Mutations in a minibinder against tungsten formylmethanofuran dehydrogenase

The starting design was an 81-residue helical minibinder that laid its second and third helices across a mostly helical surface of tungsten formylmethanofuran dehydrogenase from Methanobacteriales. Nothing was measured in the lab: the structures were predicted, and each outcome was judged from the computed interface.

Target sequence, possibly a single domain: MPKHIVSGLKYIAAVNLTKQGHSQREIAKALKINRSTVSHYLNGRNLSWRSIEIARVITEMCPRDFLLLTHSLTQNTEMTRTIVKTCQQREFKGNVRNSCIGCGLCVDTCLRKAITLRDLKAHVDSEWCCGCLICVDMCPTDSIEIKEVEIDGNDRSN

Starting binder: PDEFERALEELARKEKNPLIKIIIRAYIGLYKHFKRIISRFVERQEKYLSKKQRRRYKRHLLRKLRKILRDFLNRVIRKIQ

Co-folded model of the target and the binder:
Amino acid sequence: MPKHIVSGLKYIAAVNLTKQGHSQREIAKALKINRSTVSHYLNGRNLSWRSIEIARVITEMCPRDFLLLTHSLTQNTEMTRTIVKTCQQREFKGNVRNSCIGCGLCVDTCLRKAITLRDLKAHVDSEWCCGCLICVDMCPTDSIEIKEVEIDGNDRSN
Amino acid sequence: PDEFERALEELARKEKNPLIKIIIRAYIGLYKHFKRIISRFVERQEKYLSKKQRRRYKRHLLRKLRKILRDFLNRVIRKIQ
């Protein structure tokens, strides 16, 4: 049952959000779950070490595997966005070349909702990009480049 | 269901490891999700591409998707075993 693995992922996300100084109310809102559920996760209730161990392995996978497996298990875009954002300690920047035709395939296929169209060209939001590179592979004009960047602690505080 | 979906369903049915079985079935759902997105995207290209060109392009994108997902499944299975 993927429900136990998803609970492990939510637990890891809740722990990370707690370390960032978020309240249980804020964590519940971010994970789209009840505040009482957050309390159960942070107290380790209804979780097994095996579920947490499996979830930890998932969070340590490459960005594409982490994203796609999490989305497959949660079946929920917003939960996936939050889990990946809070558990991934990596940042990515996208550059879009002038060859972009504004077709929108990357917008439609981005599970992070990190890509929008601005002036008929794709624009990658570095805050939400997780570096899965699906948009790079799918782009019909090879117009998208995604690069991993060094984490700047001051930027993360914003 | 298409041929790729049927192959994945058979793989899930034969898989004895319950965690891997769950993961394969989750990947079937992911494939269906992306397939819907690709299908809608290709239909929106009607002002640029003929019906025949859209069918060919859809096959092209689905081949890329299937490769992405097959590679993912193989990597995930190896890592969890």

The binder's second helix ran from Leu19 and Ile22, near the target's N-terminus, past Ala26, Leu30 and Phe34, to Phe41 and Arg44, the latter paired with target Asp108. The third helix ran back, placing Leu61 and Lys64 against target Met138, Phe72 against target Leu68, and Arg75 in a salt bridge with target Asp65. Each variant was built on the current lead, initially this design, and compared with it.

F41H, in the second helix, made predicted binding stronger and was carried forward. The phenylalanine had covered target Cys103, Gly104 and Leu105, while the smaller, more polar histidine kept Cys103 and Leu105. Elsewhere, binder Ile68 gained packing against target Met138. These contacts do not clearly explain the gain.

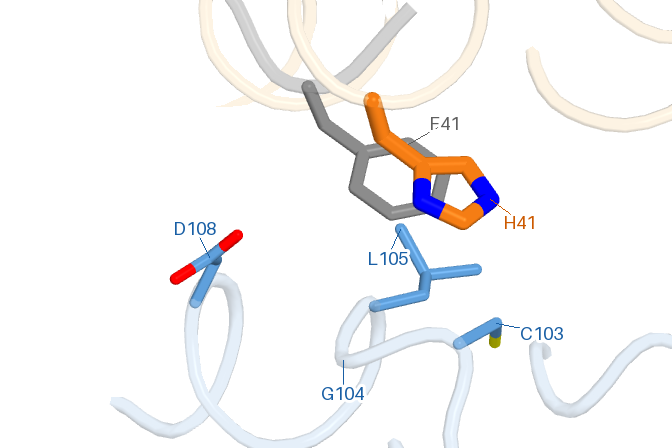
F41H beside target Cys103, Gly104 and Leu105, with the old side chain in gray, the new one in orange and target residues in blue. Dashes in these pictures mark polar contacts in a single prediction; the text counts only contacts that most of the models share.

Q45M, a turn further along, left predicted binding about the same. The glutamine had only grazed target Cys103, and methionine found no lasting partner, so its added hydrophobicity apparently went unused.

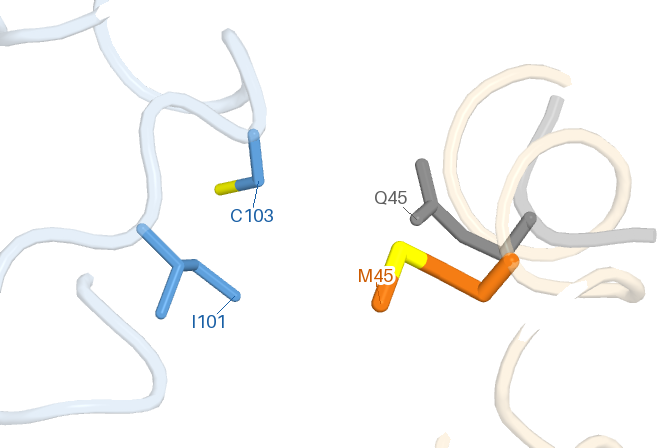
Q45M near target Ile101 and Cys103.

With V76I, in the third helix, predicted binding was essentially unchanged. Valine had rested against target Met61, Asp65 and Leu69. Isoleucine, though larger, kept only Met61, and the current lead retained valine.

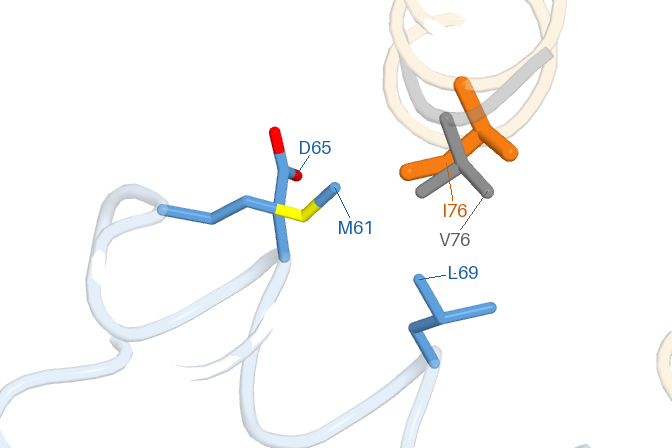
V76I with target Met61, Asp65 and Leu69.

L30Q, midway along the second helix, made no real difference to predicted binding. Leucine's packing against target Leu68 and His71 gave way to a hydrogen bond from glutamine to His71, which may have been a roughly even trade.

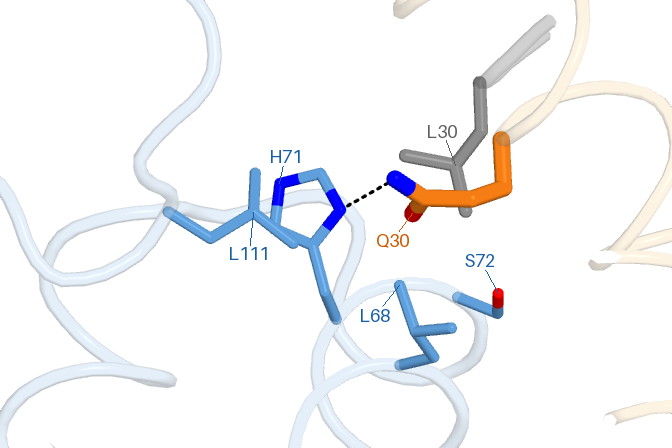
L30Q among target Leu68, His71, Ser72 and Leu111.

The third-helix variant L65I was predicted to bind about as well as the current lead. Isoleucine settled against target Met138, which leucine had only brushed, but the closer hydrophobic contact brought no evident benefit.

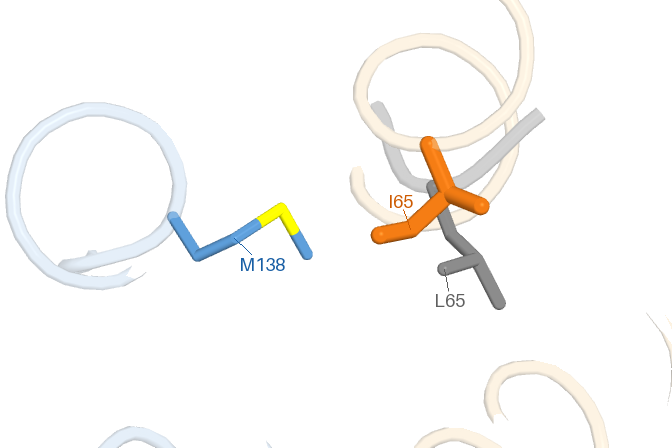
L65I next to target Met138.

After F34Q, in the second helix, predicted binding held level. The ring had lain against target Thr109 and Leu111, and glutamine kept Thr109 alone. Binder Leu30 picked up the Leu111 contact, perhaps compensating for the loss.

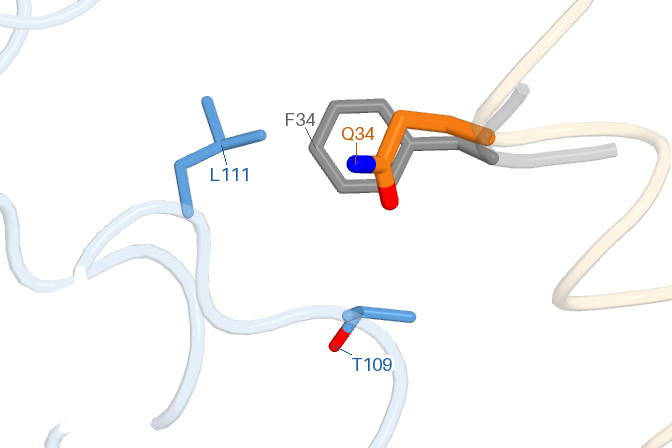
F34Q with target Thr109 and Leu111.

A26G and L30T, made together on neighbouring turns of the second helix, gave stronger predicted binding, and both entered the current lead. Alanine had sat against target Ser72, whereas the glycine backbone formed a hydrogen bond with target Gln75. Threonine gave up leucine's contact with target Leu68 but stayed against His71, hydrogen bonding to that histidine and to both the side chain and backbone of Ser72. Binder His33 also came to rest on target His71. Smaller residues plausibly let the helix engage this polar patch more closely, though neither mutation can be credited alone.

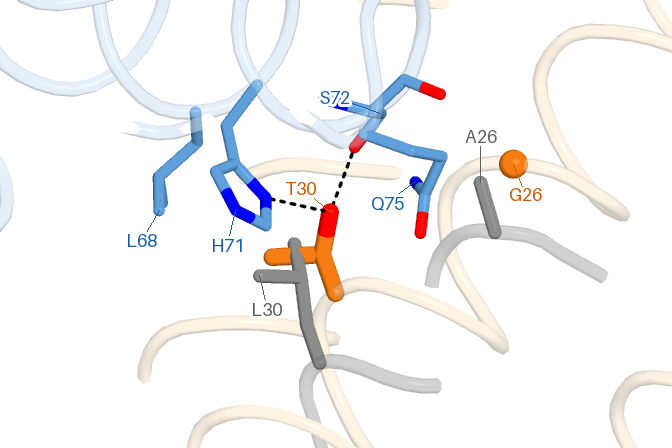
A26G and L30T with target Leu68, His71, Ser72 and Gln75.

L19N, near the start of the second helix, had little effect on predicted binding. Leucine was by now leaning on target Ile5, and asparagine only skimmed Met1, Ile5 and Ile54, suggesting that this hydrophobic contact contributed little.

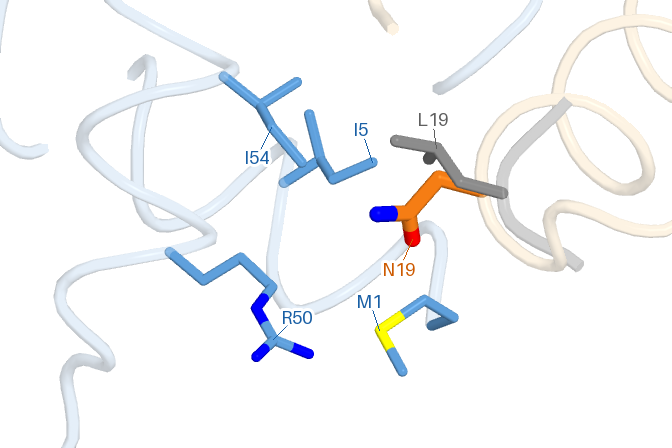
L19N near target Met1, Ile5 and Ile54.

The pair G29N and H33W, also in the second helix, left predicted binding much as it was. Asparagine lay against target Gln75, which glycine had scarcely reached, and tryptophan kept histidine's contact with target His71 while extending to Leu111. However, binder Thr30 lost its hydrogen bond to the backbone of target Ser72, possibly cancelling the benefit of the extra packing. Neither mutation was kept.

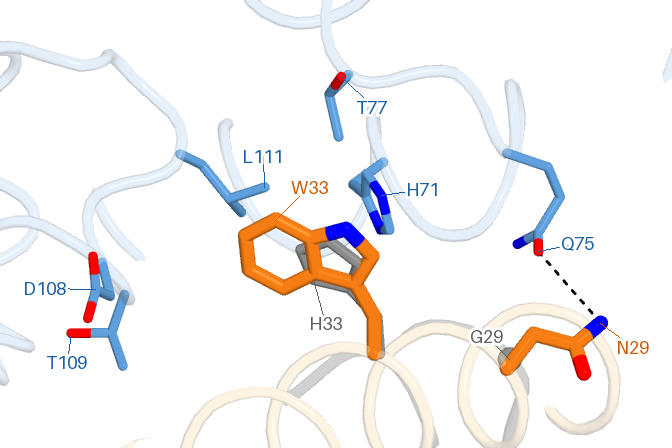
G29N and H33W with target His71, Gln75 and Leu111.

For L19D, predicted binding was again similar to that of the current lead. Aspartate exchanged leucine's packing against target Ile5 for a salt bridge with target Arg50. Charge pairs at the rim of an interface often gain little over their interactions with water, which may apply here.

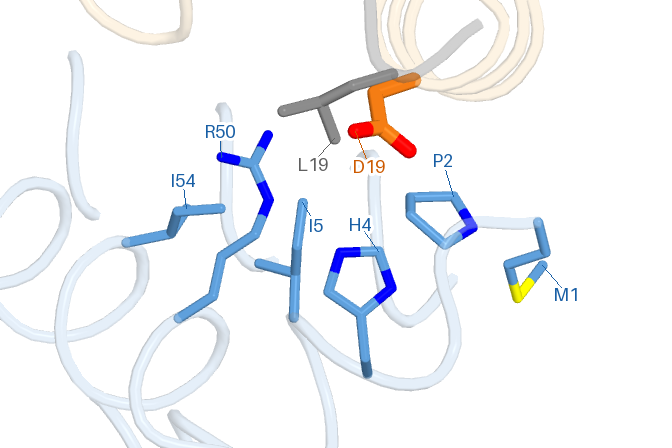
L19D with target Ile5, Arg50 and Ile54.

Combining I68R and V76L in the third helix made predicted binding weaker. Ile68 had fitted against target Arg64 and Met138. Arginine made a salt bridge with target Asp137, but lost Met138 and brought its positive charge close to Arg64. At binder position 76, leucine kept target Leu69 and exchanged Asp65 for Met61. Repulsion and lost hydrophobic packing at position 68 seem the likelier cause, although the mutations were not separated.

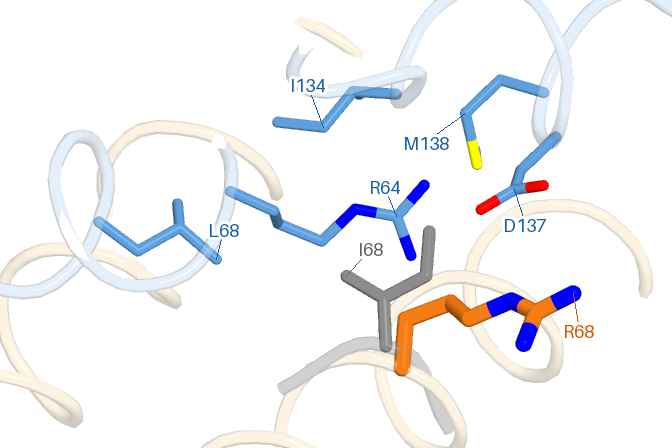
I68R among target Arg64, Ile134, Asp137 and Met138.

L19K with T30A also weakened predicted binding. Lysine lay against target Met1 in place of Ile5. Alanine, lacking threonine's hydroxyl, lost the hydrogen bonds to target His71 and Ser72 and retained only a glancing contact with the histidine. Since binder position 19 had tolerated other polar residues, the loss of Thr30 is the more probable explanation, but a cost from lysine cannot be excluded.

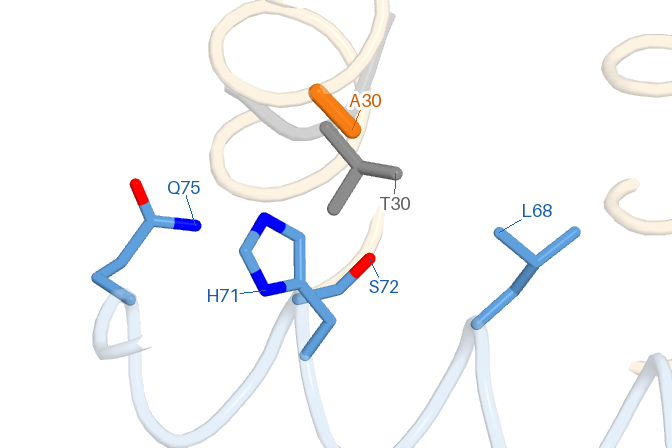
T30A beside target His71, Ser72 and Gln75.

I22V, early in the second helix, was neutral for predicted binding. Isoleucine had spanned target Met1 and Pro2, and the shorter valine reached only Pro2. Binder Leu19 gained contact with target Ile54, which may have made up the difference.

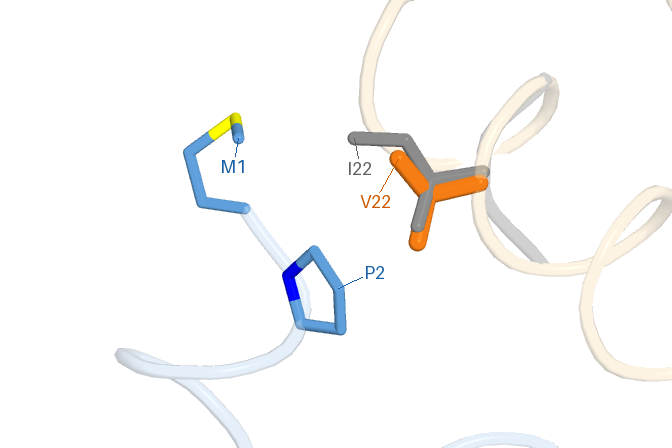
I22V with target Met1 and Pro2.

The variant carrying H41F and R75D showed no clear change in predicted binding. The restored phenylalanine added target Gly104 to Cys103 and Leu105, while aspartate in the third helix replaced the salt bridge to target Asp65 with a nearby like charge. Both that repulsion and the earlier result for histidine would suggest a loss, and the contacts do not explain its absence. The current lead kept His41 and Arg75.

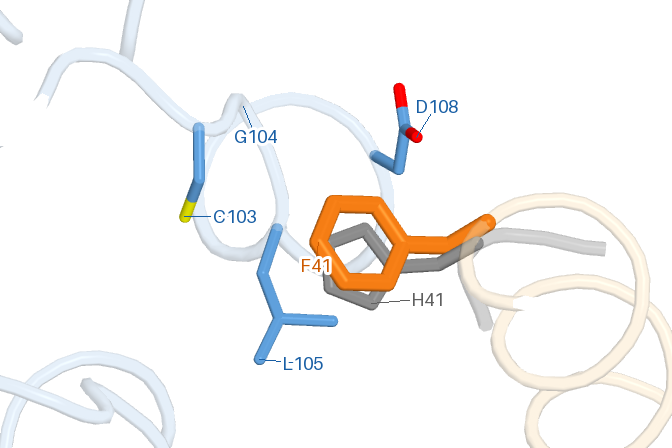
H41F beside target Cys103, Gly104 and Leu105.

When H33L in the second helix was paired with K64M in the third, predicted binding stayed about level. Histidine's packing against target His71 dwindled to light leucine contacts with His71, Thr77 and Leu111. Methionine preserved lysine's contact with target Met138 but not its hydrogen bond to the Asp137 backbone. Neither lost interaction appeared essential.

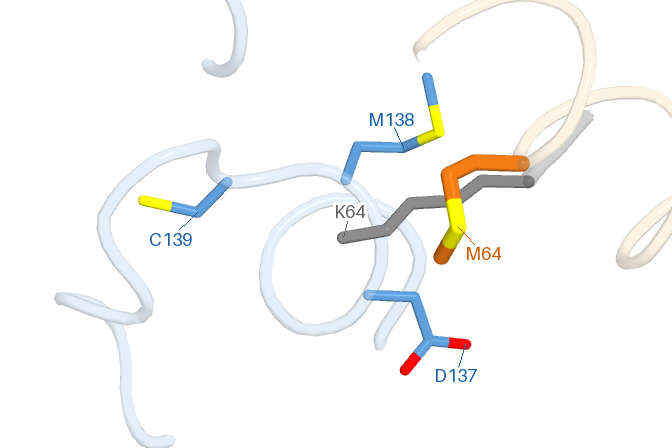
K64M near target Asp137, Met138 and Cys139.

L19F made predicted binding neither stronger nor weaker. The ring kept leucine's contact with target Ile5 and added Ile54, so covering more hydrophobic surface at this end seemed to offer little.

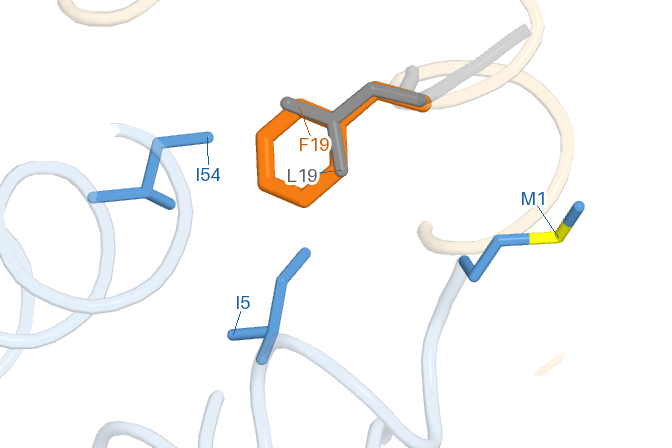
L19F with target Met1, Ile5 and Ile54.

I80F, at the end of the third helix, strengthened predicted binding, and this variant became the current lead. Isoleucine had touched target Met61, whereas phenylalanine lay against Val57. Binder Lys79 lost its contact with target Met61, and binder Ile68 gained one with target Asp137. The broad ring may suit this hydrophobic stretch of target helix better, though the change at Ile68 suggests that a small resettling of the binder could also have contributed.

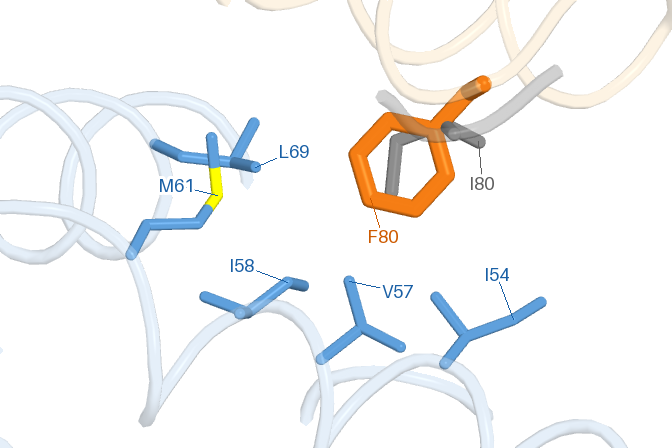
I80F among target Ile54, Val57, Ile58 and Met61.

With K64G, predicted binding hardly moved. Removing the side chain eliminated the hydrogen bond to the backbone of target Asp137 and most of the contact with Met138, while binder Phe80 gained packing against target Met61. Binder Lys64 again looked dispensable, though it stayed in the current lead.

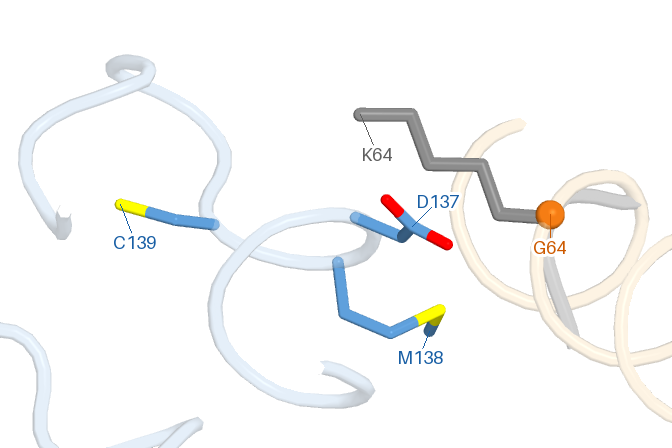
K64G near target Asp137, Met138 and Cys139.

Together, L19P and F34V led to weaker predicted binding. Proline sat against target Met1, whereas leucine had been only loosely touching Ile5 and Ile54. Phe34 had bridged target Leu68, Thr109 and Leu111, but valine scarcely reached Thr109. Binder Thr30 gained a hydrogen bond to target Gln75, and binder Ile68 lost its contact with target Asp137. Valine may be too short for a site where glutamine had sufficed, or proline may have altered the start of the helix; this variant cannot distinguish the two.

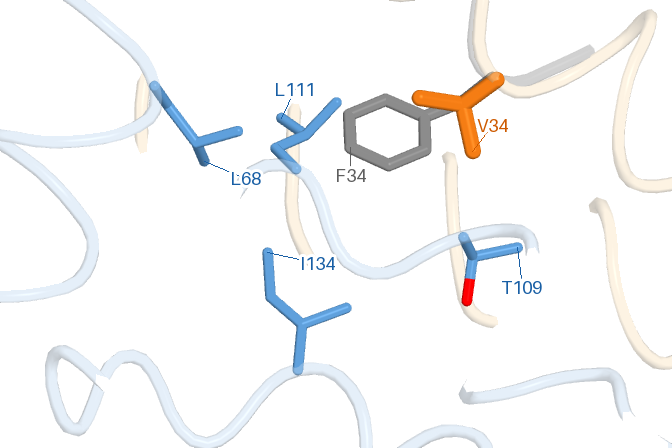
F34V with target Leu68, Thr109 and Leu111.

The best design overall carried A26G, L30T, F41H and I80F. Its predicted binding was far stronger than that of the starting design, and its interface was modelled with confidence.

Final binder: PDEFERALEELARKEKNPLIKIIIRGYIGTYKHFKRIISRHVERQEKYLSKKQRRRYKRHLLRKLRKILRDFLNRVIRKFQ

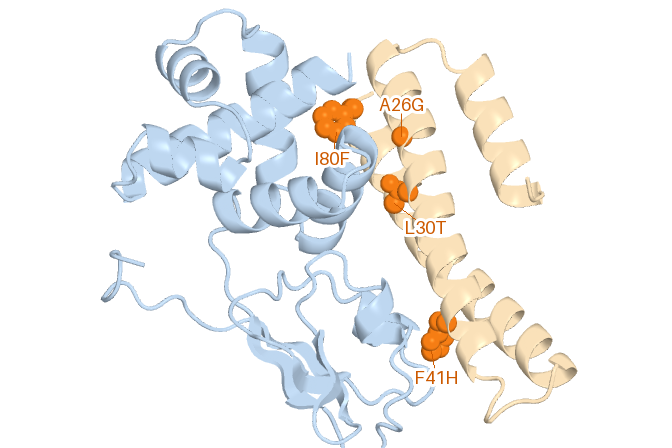
The final complex, with the target in pale blue, the binder in pale orange and the side chains that differ from the start as orange spheres.

Against this target, the predictions favor small residues facing the polar patch of His71, Ser72 and Gln75, specifically binder Gly26 together with Thr30, whose hydroxyl can hydrogen bond at short range. They also favor phenylalanine at binder position 80, against target Val57. Histidine at binder position 41 helped as a single mutation, though reverting it alongside R75D had no clear cost. Much of the remaining modelled interface rests on hydrophobic side chains: binder Ile23, Leu69 and Phe72 around target Leu68 and Leu69, binder Phe34 and Ile37 around target Thr109, and binder Leu61 and Ile68 on target Met138. Binder Arg44 and Arg75 pair with target Asp108 and Asp65, respectively, although neither was tested alone.

The predictions were largely indifferent to the mutations at binder positions 22, 45, 64 and 65, and to asparagine, aspartate or phenylalanine at 19, so an added contact was not in itself an improvement. The cautions all come from paired mutations and are therefore less certain: avoid a positive charge at binder position 68 beside target Arg64, the loss of hydrogen bonding at 30 once Gly26 is in place, and a short side chain at 34 combined with proline at 19.